# Fitting a nanobody to a bacterial plasmid stabilization protein

A binder at this site must meet two kinds of chemistry at once. The target, a bacterial plasmid stabilization protein, offers greasy side chains along a strand and a neighboring helix, but surrounds them with charges, including an acidic loop. Covering the greasy surface without stranding those charges is the problem.

Target sequence: MRVLIFDKSFRRALKRCCKNRPKLQAKVLETLSQLEIDPFSPILKAHKLQGELQGLWSCSVEYDFRIVFYFQKLEDEEEEAIVLVDVDTHDEVY

Starting nanobody: QVQLVESGGGLVQAEGSLRLSCLVSGDDFFLFTKGWYRQAPGKQREFVARISFSGFKVYADSVRGRFTISKDNSKKTLYLQMGSLQPEDTAVYYCRLYYDDSYWGQGTQVTVSS

The predicted pose of the binder on its target:
Amino acid sequence: MRVLIFDKSFRRALKRCCKNRPKLQAKVLETLSQLEIDPFSPILKAHKLQGELQGLWSCSVEYDFRIVFYFQKLEDEEEEAIVLVDVDTHDEVY
Amino acid sequence: QVQLVESGGGLVQAEGSLRLSCLVSGDDFFLFTKGWYRQAPGKQREFVARISFSGFKVYADSVRGRFTISKDNSKKTLYLQMGSLQPEDTAVYYCRLYYDDSYWGQGTQVTVSS
Repeated sequence: MRVLIFDKSFRRALKRCCKNRPKLQAKVLETLSQLEIDPFSPILKAHKLQGELQGLWSCSVEYDFRIVFYFQKLEDEEEEAIVLVDVDTHDEVY
Repeated sequence: QVQLVESGGGLVQAEGSLRLSCLVSGDDFFLFTKGWYRQAPGKQREFVARISFSGFKVYADSVRGRFTISKDNSKKTLYLQMGSLQPEDTAVYYCRLYYDDSYWGQGTQVTVSS
């Protein structure tokens, strides 16, 4: 079970993308719950990003809607934390 | 801005119980992983327990089976029920929210006498 860390950028993006969209927000929360269980589950379609986004990962919330994150070692935790940095459509996150 | 206020500490005899509370002001209580840490005099701050937004709980080995973490989203409050307390549980207990900056409370003293 991994710790999720909500970066400022992710919190702002979540507000923006899910304002007045409760069904989308529910899907984001379901995806976040799966990330903390197993970020490598096939249902997430997680993959590393390239180029200027190297070191970041992307996973699917729904078609064309993605979460961007990275792993960070915490000294007081056994497992790497997942740092959430962005959420929106593919065009908005890239 | 988020503020965290711990309460419920005090002096208790060994084998006793206490319930700590952490009231969170500000937005986003529901989302964030929340936890308790403690620091005894002359020691480094150490992890005690955490609970995720979805309700998954993790405990340090030293407290598993004795302490229970819980939350109440409607009251924006994090709890730590501490049972079977021992003198080595004596510490300042801190509430934490796991942000990019991690927010900490000011702490509440727990003292367990033999």

All structures and binding outcomes here are model outputs, not measurements. Residues are numbered sequentially along each chain, with no antibody numbering scheme. A script chooses the mutations, always on the binder, and each trial is compared with the baseline, the best design so far. CDR1, CDR2 and CDR3 are the nanobody's binding loops.

## Trial 1: phenylalanine 56 to serine, tyrosine 98 to serine, aspartate 100 to methionine

In CDR2, Phe56 lies against the target's Met1, Glu36 and Ile37. In CDR3, Tyr98 touches target Val3 and hydrogen bonds to Glu77, while Asp100 sits near the like-charged Asp7.

With these mutations introduced, predicted affinity holds steady, and the baseline stays. Ser56 keeps only Met1 and Ser98 loses contact, but Met100 reaches target Ile5 and Val83. New greasy contacts and relief from repulsion may offset the lost rings.

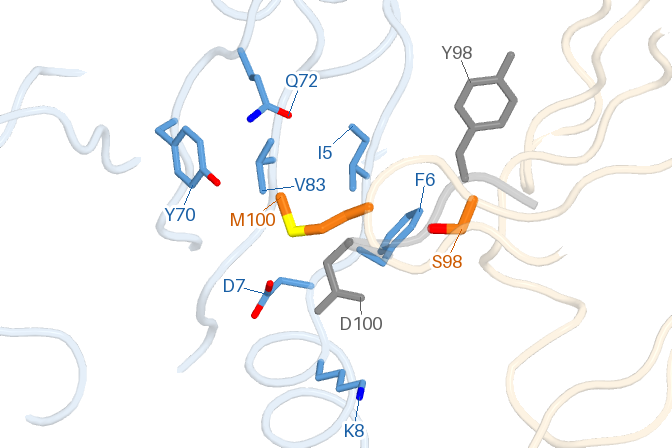
Aspartate 100 to methionine and tyrosine 98 to serine near target Ile5, Asp7 and Val83, with old side chains gray, new ones orange and target residues blue. Here and below, any dashes link polar atoms that lie close in one sampled model; some don't hold up in repeat predictions, and the text doesn't count them.

## Trial 2: aspartate 28 to arginine, threonine 33 to tyrosine, phenylalanine 53 to lysine

In CDR1, Asp28 grazes target Arg11 and Thr33 rests on Val3. Phe53, in CDR2, nestles among the target's Leu4, Leu29 and Leu32.

Predicted binding is severely impaired, and the mutations are dropped. The model cannot place this variant reliably. A charge among leucines is a plausible cause, though crowding at 33 or repulsion at 28 could contribute.

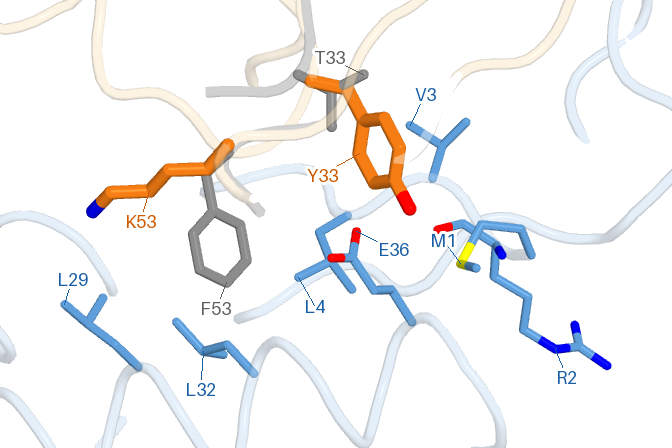
Phenylalanine 53 to lysine and threonine 33 to tyrosine, overlaid on the baseline's pose near target Val3, Leu4, Leu29 and Leu32.

## Trial 3: aspartate 28 to threonine, phenylalanine 53 to tyrosine, arginine 96 to leucine

Besides Asp28 near Arg11 and Phe53 among the leucines, this trial alters CDR3's Arg96, which forms a salt bridge with target Asp76.

Computationally, the variant binds unfavorably compared with the baseline and is set aside. Thr28 and Leu96 make no lasting contact. Tyr53 hydrogen bonds to the target helix at Leu29 and Ser33 but loses Leu4. Either that shift or the missing salt bridge could be responsible.

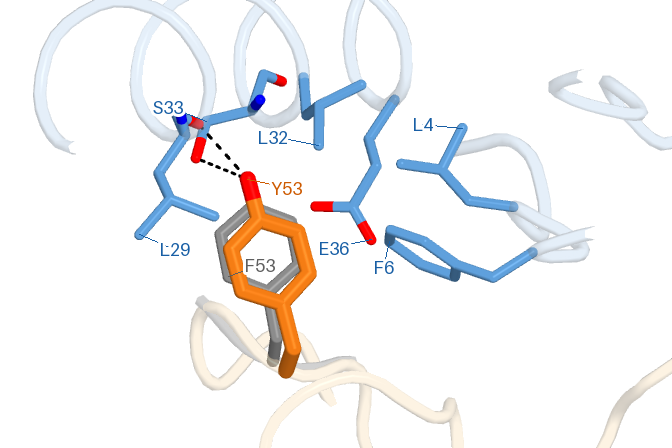
Phenylalanine 53 to tyrosine, with target Leu4, Leu29, Leu32 and Ser33.

## Trial 4: valine 58 to lysine, aspartate 101 to glycine

Neither Val58 in CDR2 nor Asp101 in CDR3 holds a steady contact with the target.

In this variant, the modelled bond with the target is stronger, and it becomes the baseline. Lys58 forms a salt bridge with target Glu77, while Gly101 makes no contact. Both mutations make the binder more positive, which probably suits the acidic loop, though their effects cannot be separated.

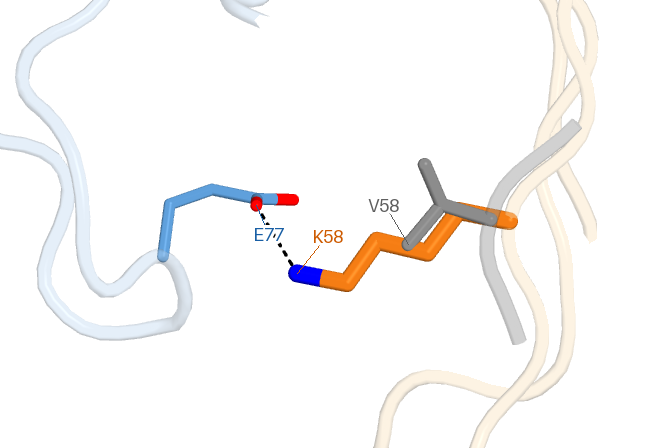
Valine 58 to lysine, with target Glu77.

## Trial 5: serine 54 to glutamine, lysine 58 to glycine

In CDR2, Ser54 hydrogen bonds to target Glu36, and Lys58 pairs with Glu77.

With these mutations, predicted affinity falls sharply, so the baseline stands. Gln54 bonds to target Ser33 instead, and Gly58 touches nothing. The longer glutamine may overshoot Glu36, and glycine both removes the salt bridge and could loosen the backbone.

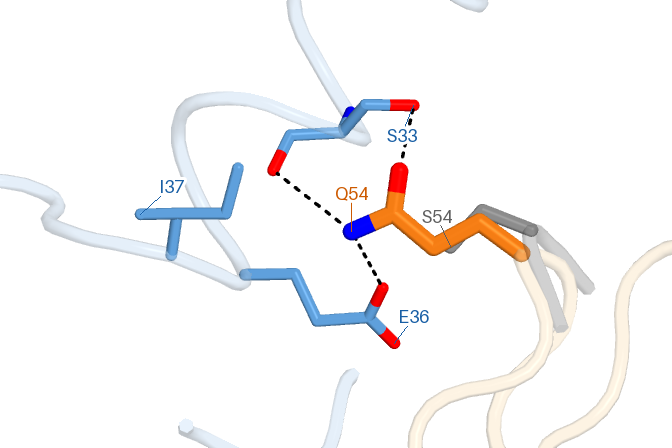
Serine 54 to glutamine, with target Ser33, Glu36 and Ile37.

## Trial 6: phenylalanine 53 to serine

In this baseline, Phe53 contacts target Leu4, Phe6, Leu29, Leu32, Ser33 and Glu36.

Predicted binding is badly impaired, and Phe53 stays. Serine merely brushes Glu36. Because this mutation comes alone, the loss belongs to position 53: the ring apparently fills a hydrophobic pocket between strand and helix that a small polar group leaves empty.

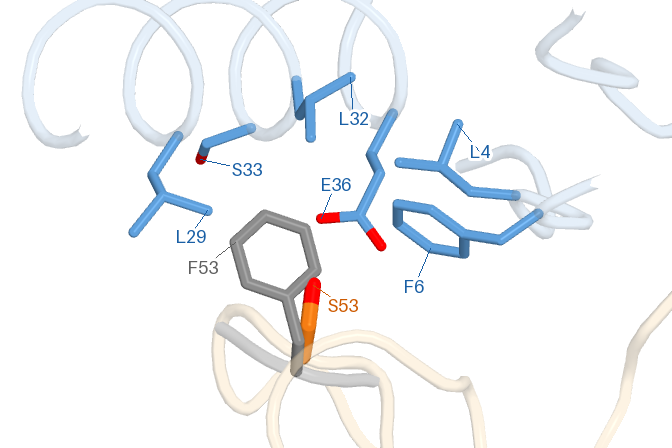
Phenylalanine 53 to serine, with target Leu4, Phe6, Leu29 and Leu32.

## Trial 7: threonine 33 to phenylalanine, phenylalanine 53 to arginine

Thr33 rests on target Val3, and Phe53 occupies the pocket.

Computationally, this binder compares very unfavorably with the baseline and is discarded. Phe33 spreads across target Arg2, Val3, Leu4 and Glu36. Arg53 gains a salt bridge with Glu36 and hydrogen bonds to the helix, but loses Leu4, Phe6 and Leu32. Polar bonds at the rim seem a poor substitute for filling the pocket, although the bulk at 33 may also hurt.

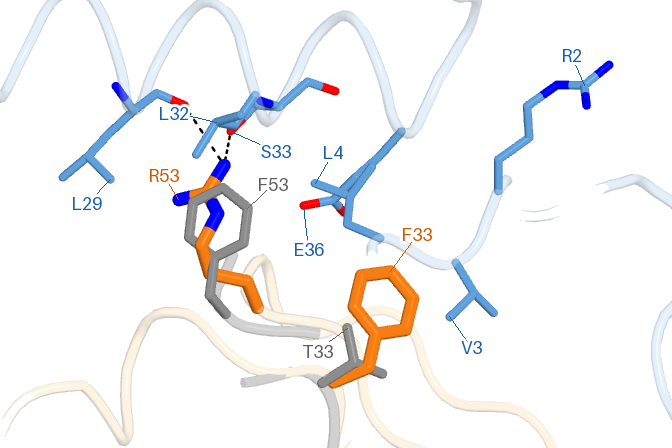
Phenylalanine 53 to arginine and threonine 33 to phenylalanine, with target Val3, Leu4, Leu32 and Glu36.

## Trial 8: serine 52 to tyrosine

Ser52, next to Phe53 in CDR2, hydrogen bonds to target Glu36.

In the tyrosine variant, the predicted bond with the target is stronger, making it the new baseline. The ring lies across target Met1, Arg2, Val3 and Glu36, and the backbone of binder Phe53 now hydrogen bonds to Glu36. The likely benefit is more buried surface while the glutamate keeps a polar partner.

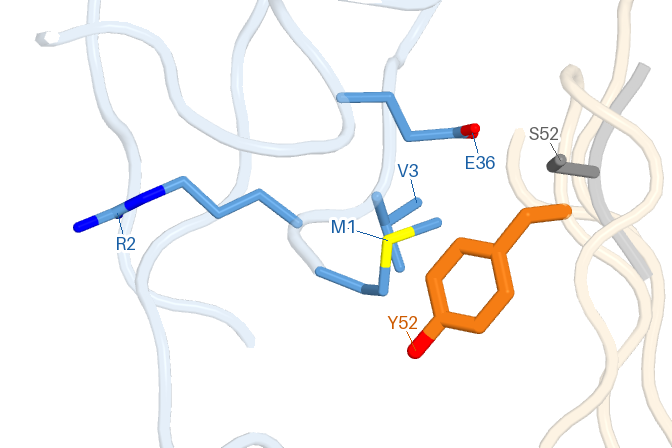
Serine 52 to tyrosine, with target Met1, Arg2, Val3 and Glu36.

## Trial 9: tyrosine 99 to serine

Tyr99 in CDR3 leans on target Arg11 and hydrogen bonds to it.

With serine introduced, predicted affinity holds steady, and the baseline is unchanged. Ser99 only skims target Ile5, Phe6 and Arg11, while binder Arg50 and Lys58 gain salt bridges with Glu79. The ring appears dispensable, or its loss is compensated elsewhere.

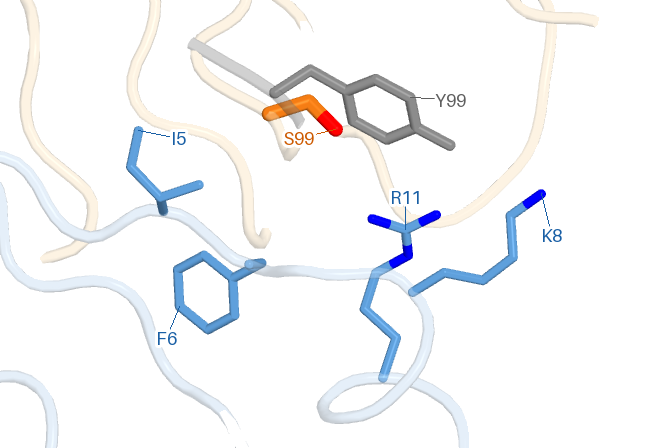
Tyrosine 99 to serine, with target Ile5, Phe6 and Arg11.

## Trial 10: leucine 31 to serine, phenylalanine 53 to isoleucine, aspartate 100 to tyrosine

CDR1's Leu31 touches target Phe6 and Arg11, Phe53 fills the pocket, and Asp100 remains near target Asp7.

Predicted binding is heavily impaired, and none of these is kept. Ser31 hardly reaches Phe6, whereas Tyr100 bonds to it backbone to backbone. Ile53 retains Phe6 and Leu32 but loses Leu4 and Leu29, suggesting that the pocket needs size and shape as well as greasiness.

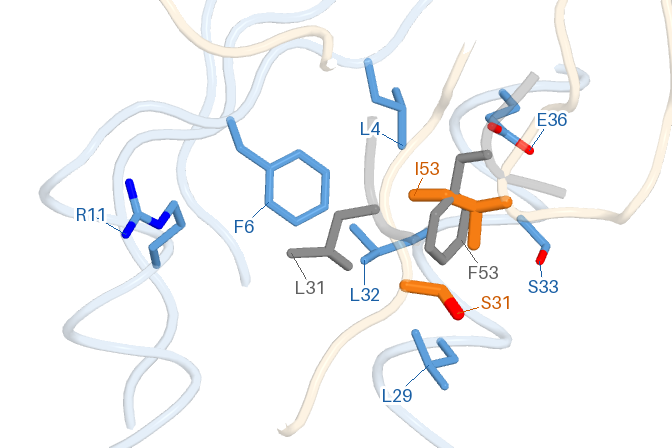
Phenylalanine 53 to isoleucine and leucine 31 to serine, with target Leu4, Phe6, Arg11 and Leu29.

## Trial 11: leucine 31 to glycine, tyrosine 99 to serine, serine 102 to valine

Leu31 and Tyr99 both contact target Arg11, and Leu31 also touches Phe6. Ser102 in CDR3 has no regular partner.

Computationally, this binder compares favorably with the baseline and replaces it. Gly31 loses contact, but binder Phe32 gains Phe6, Ser99 forms a backbone hydrogen bond with Phe6, and Val102 meets target Leu74. Smaller side chains may let the loops settle against the strand. Serine 99 alone made little predicted difference, so the gain presumably needs one or both companions.

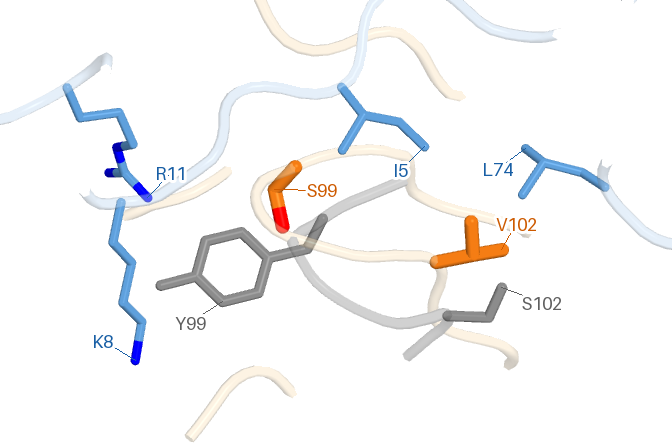
Tyrosine 99 to serine and serine 102 to valine, with target Ile5, Arg11 and Leu74.

## Trial 12: aspartate 28 to threonine, tyrosine 98 to phenylalanine

Asp28 now forms a salt bridge with target Arg11. Tyr98 lies against target Val3, Leu74 and Glu77, hydrogen bonding to the last.

In this variant, the modelled bond is about as strong as in the baseline, which stays. Thr28 scarcely touches Arg11, and Phe98 keeps Val3 and Leu74. The lost polar links seem to add little, perhaps because water competes for them.

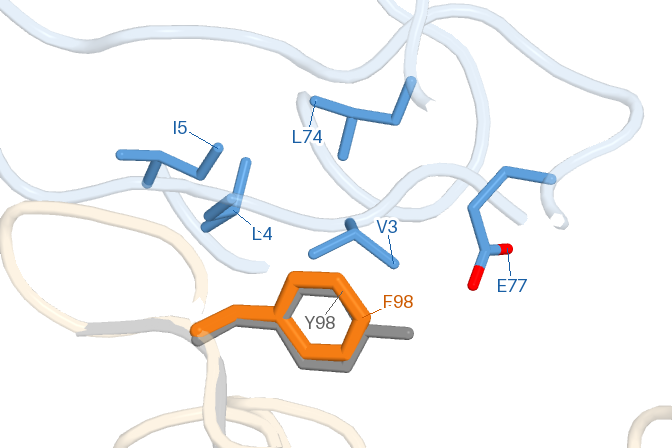
Tyrosine 98 to phenylalanine, with target Val3, Leu74 and Glu77.

## Trial 13: phenylalanine 53 to isoleucine, serine 54 to tyrosine, glycine 101 to valine

Phe53 sits in the pocket, Ser54 holds target Glu36 through backbone and side chain, and Gly101 grazes target Ile5.

With these mutations, predicted affinity drops steeply, and they are discarded. Ile53 keeps Leu4 and Phe6 but loses Leu29 and Leu32. Tyr54 trades Glu36 for contacts farther along the helix. Val101 touches nothing, and binder Asp100 loses a salt bridge with target Lys8. An underfilled pocket and a weaker hold on Glu36 probably both contribute.

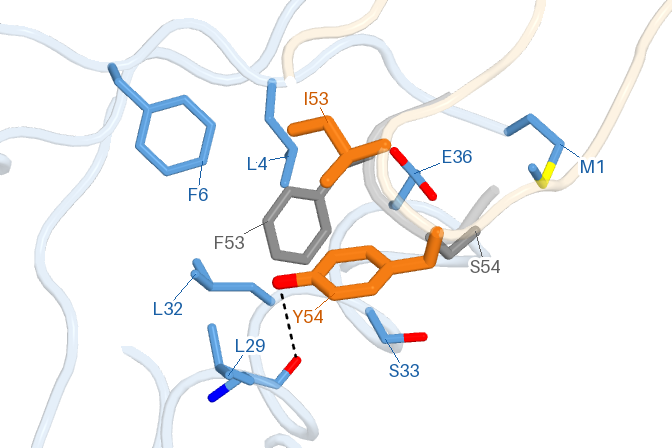
Phenylalanine 53 to isoleucine and serine 54 to tyrosine, with target Leu4, Leu29, Leu32 and Glu36.

## Trial 14: phenylalanine 32 to leucine, threonine 33 to tyrosine

In CDR1, Phe32 lies against target Phe6 and Arg11, and Thr33 against Val3.

Predicted binding is greatly impaired, so both original residues remain. Leu32 loses Phe6 and barely reaches Arg11. Tyr33 adds a hydrogen bond to target Glu77, but binder Tyr37 and Arg45 lose bonds to Asp76, and Arg50 leaves Val3. Losing the ring at 32, crowding at 33, or both could explain this.

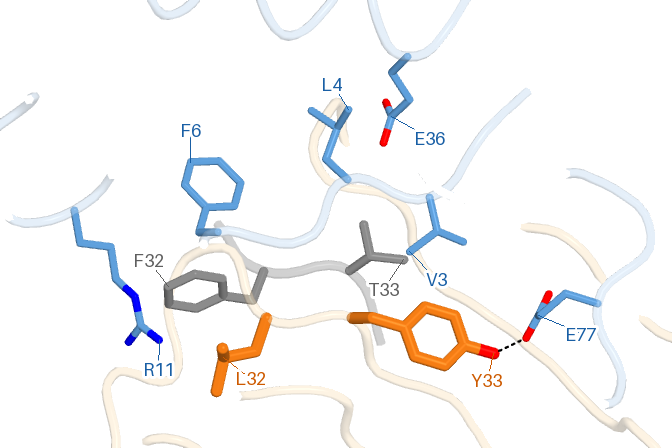
Threonine 33 to tyrosine and phenylalanine 32 to leucine, with target Val3, Phe6, Arg11 and Glu77.

## Trial 15: phenylalanine 56 to serine, lysine 57 to leucine

In CDR2, Phe56 now touches only target Met1, and Lys57 has no steady partner.

Computationally, the variant binds comparably to the baseline and is not adopted. Ser56 still reaches Met1, and Leu57 stays clear of the target. Both positions appear peripheral.

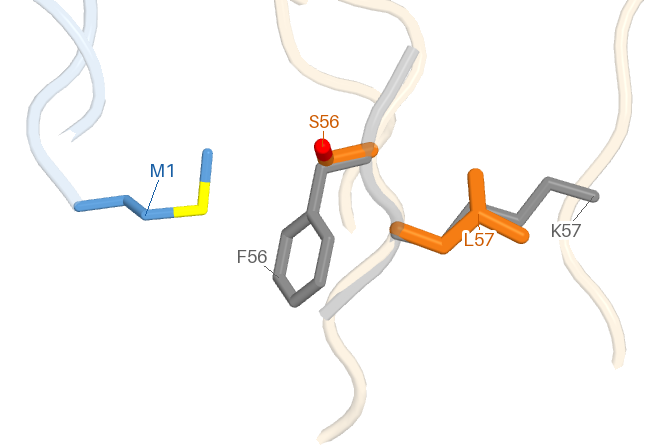
Phenylalanine 56 to serine and lysine 57 to leucine, with target Met1.

## Trial 16: phenylalanine 30 to glutamate, phenylalanine 32 to histidine, tyrosine 98 to phenylalanine

CDR1's Phe30 makes no lasting contact here. Phe32 meets target Phe6 and Arg11, and Tyr98 meets Val3, Leu74 and Glu77.

In this variant, the predicted bond is roughly as strong as in the baseline, which is retained. Glu30 stays out of contact, and Phe98 keeps its packing without the hydrogen bond. His32 holds Phe6 and hydrogen bonds to Arg11, hinting that a flat ring suits this spot even when polar.

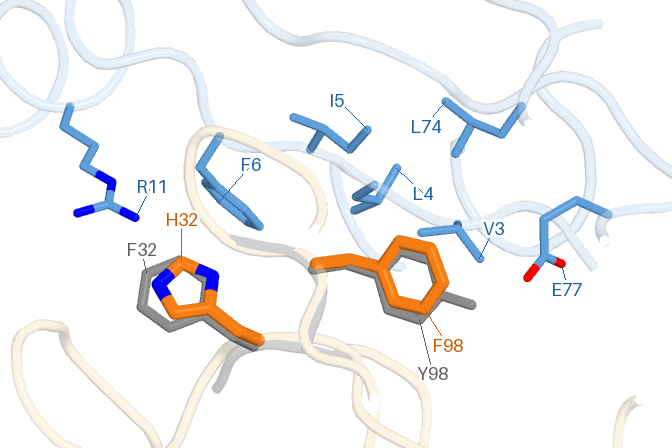
Tyrosine 98 to phenylalanine and phenylalanine 32 to histidine, with target Val3, Phe6, Arg11 and Leu74.

## Trial 17: aspartate 28 to glutamate, arginine 50 to alanine, phenylalanine 56 to histidine

Asp28 pairs with target Arg11, and Phe56 touches Met1. Arg50 in CDR2 rests on target Val3 and forms a salt bridge with Glu77.

With these mutations, predicted affinity falls, and the baseline stands. Glu28 and His56 preserve their predecessors' contacts, while Ala50 reaches nothing. The missing arginine is therefore the likeliest cause.

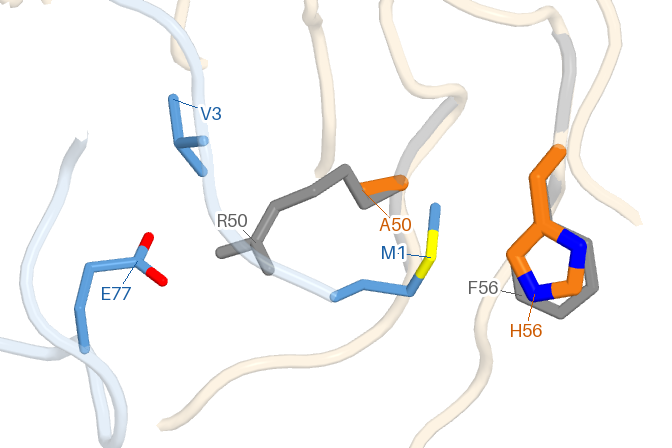
Phenylalanine 56 to histidine and arginine 50 to alanine, with target Met1, Val3 and Glu77.

## The resulting design

The best design comes from trial 11. It carries leucine 31 to glycine, serine 52 to tyrosine, valine 58 to lysine, tyrosine 99 to serine, aspartate 101 to glycine and serine 102 to valine. It is predicted to bind far better than the start, with a confidently modelled interface, although Lys58's salt bridge is no longer among its contacts.

Final nanobody: QVQLVESGGGLVQAEGSLRLSCLVSGDDFFGFTKGWYRQAPGKQREFVARIYFSGFKKYADSVRGRFTISKDNSKKTLYLQMGSLQPEDTAVYYCRLYSDGVYWGQGTQVTVSS

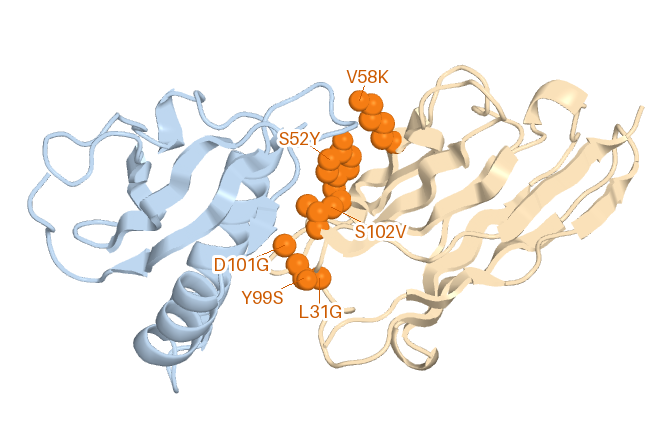
The final complex, with the target pale blue, the binder pale orange and side chains that differ from the start as orange spheres.

## What this target wants

Above all, the predictions favor phenylalanine at binder position 53, filling the pocket of target Leu4, Phe6, Leu29 and Leu32. Beside it, they favor tyrosine at 52 over the target's N-terminus and a small serine at 54 bonded to Glu36.

Along the target strand, they favor a flat ring at 32, a compact threonine at 33 and, as a set, small residues at 31 and 99 with valine at 102 against Leu74. Facing the acidic loop, they favor positive charge, most clearly Arg50, with Arg45 and Arg96 also forming salt bridges. Binder positions 28, 30, 56 and 57 appear tolerant, and the hydroxyl of Tyr98 looks optional.

The predictions argue against small, branched or charged replacements at 53. They also disfavor bulk at 33 or 54 and removing Arg50 or Arg96, though those changes appear only alongside others. New polar bonds do not rescue any variant that gives up the phenylalanine in the pocket.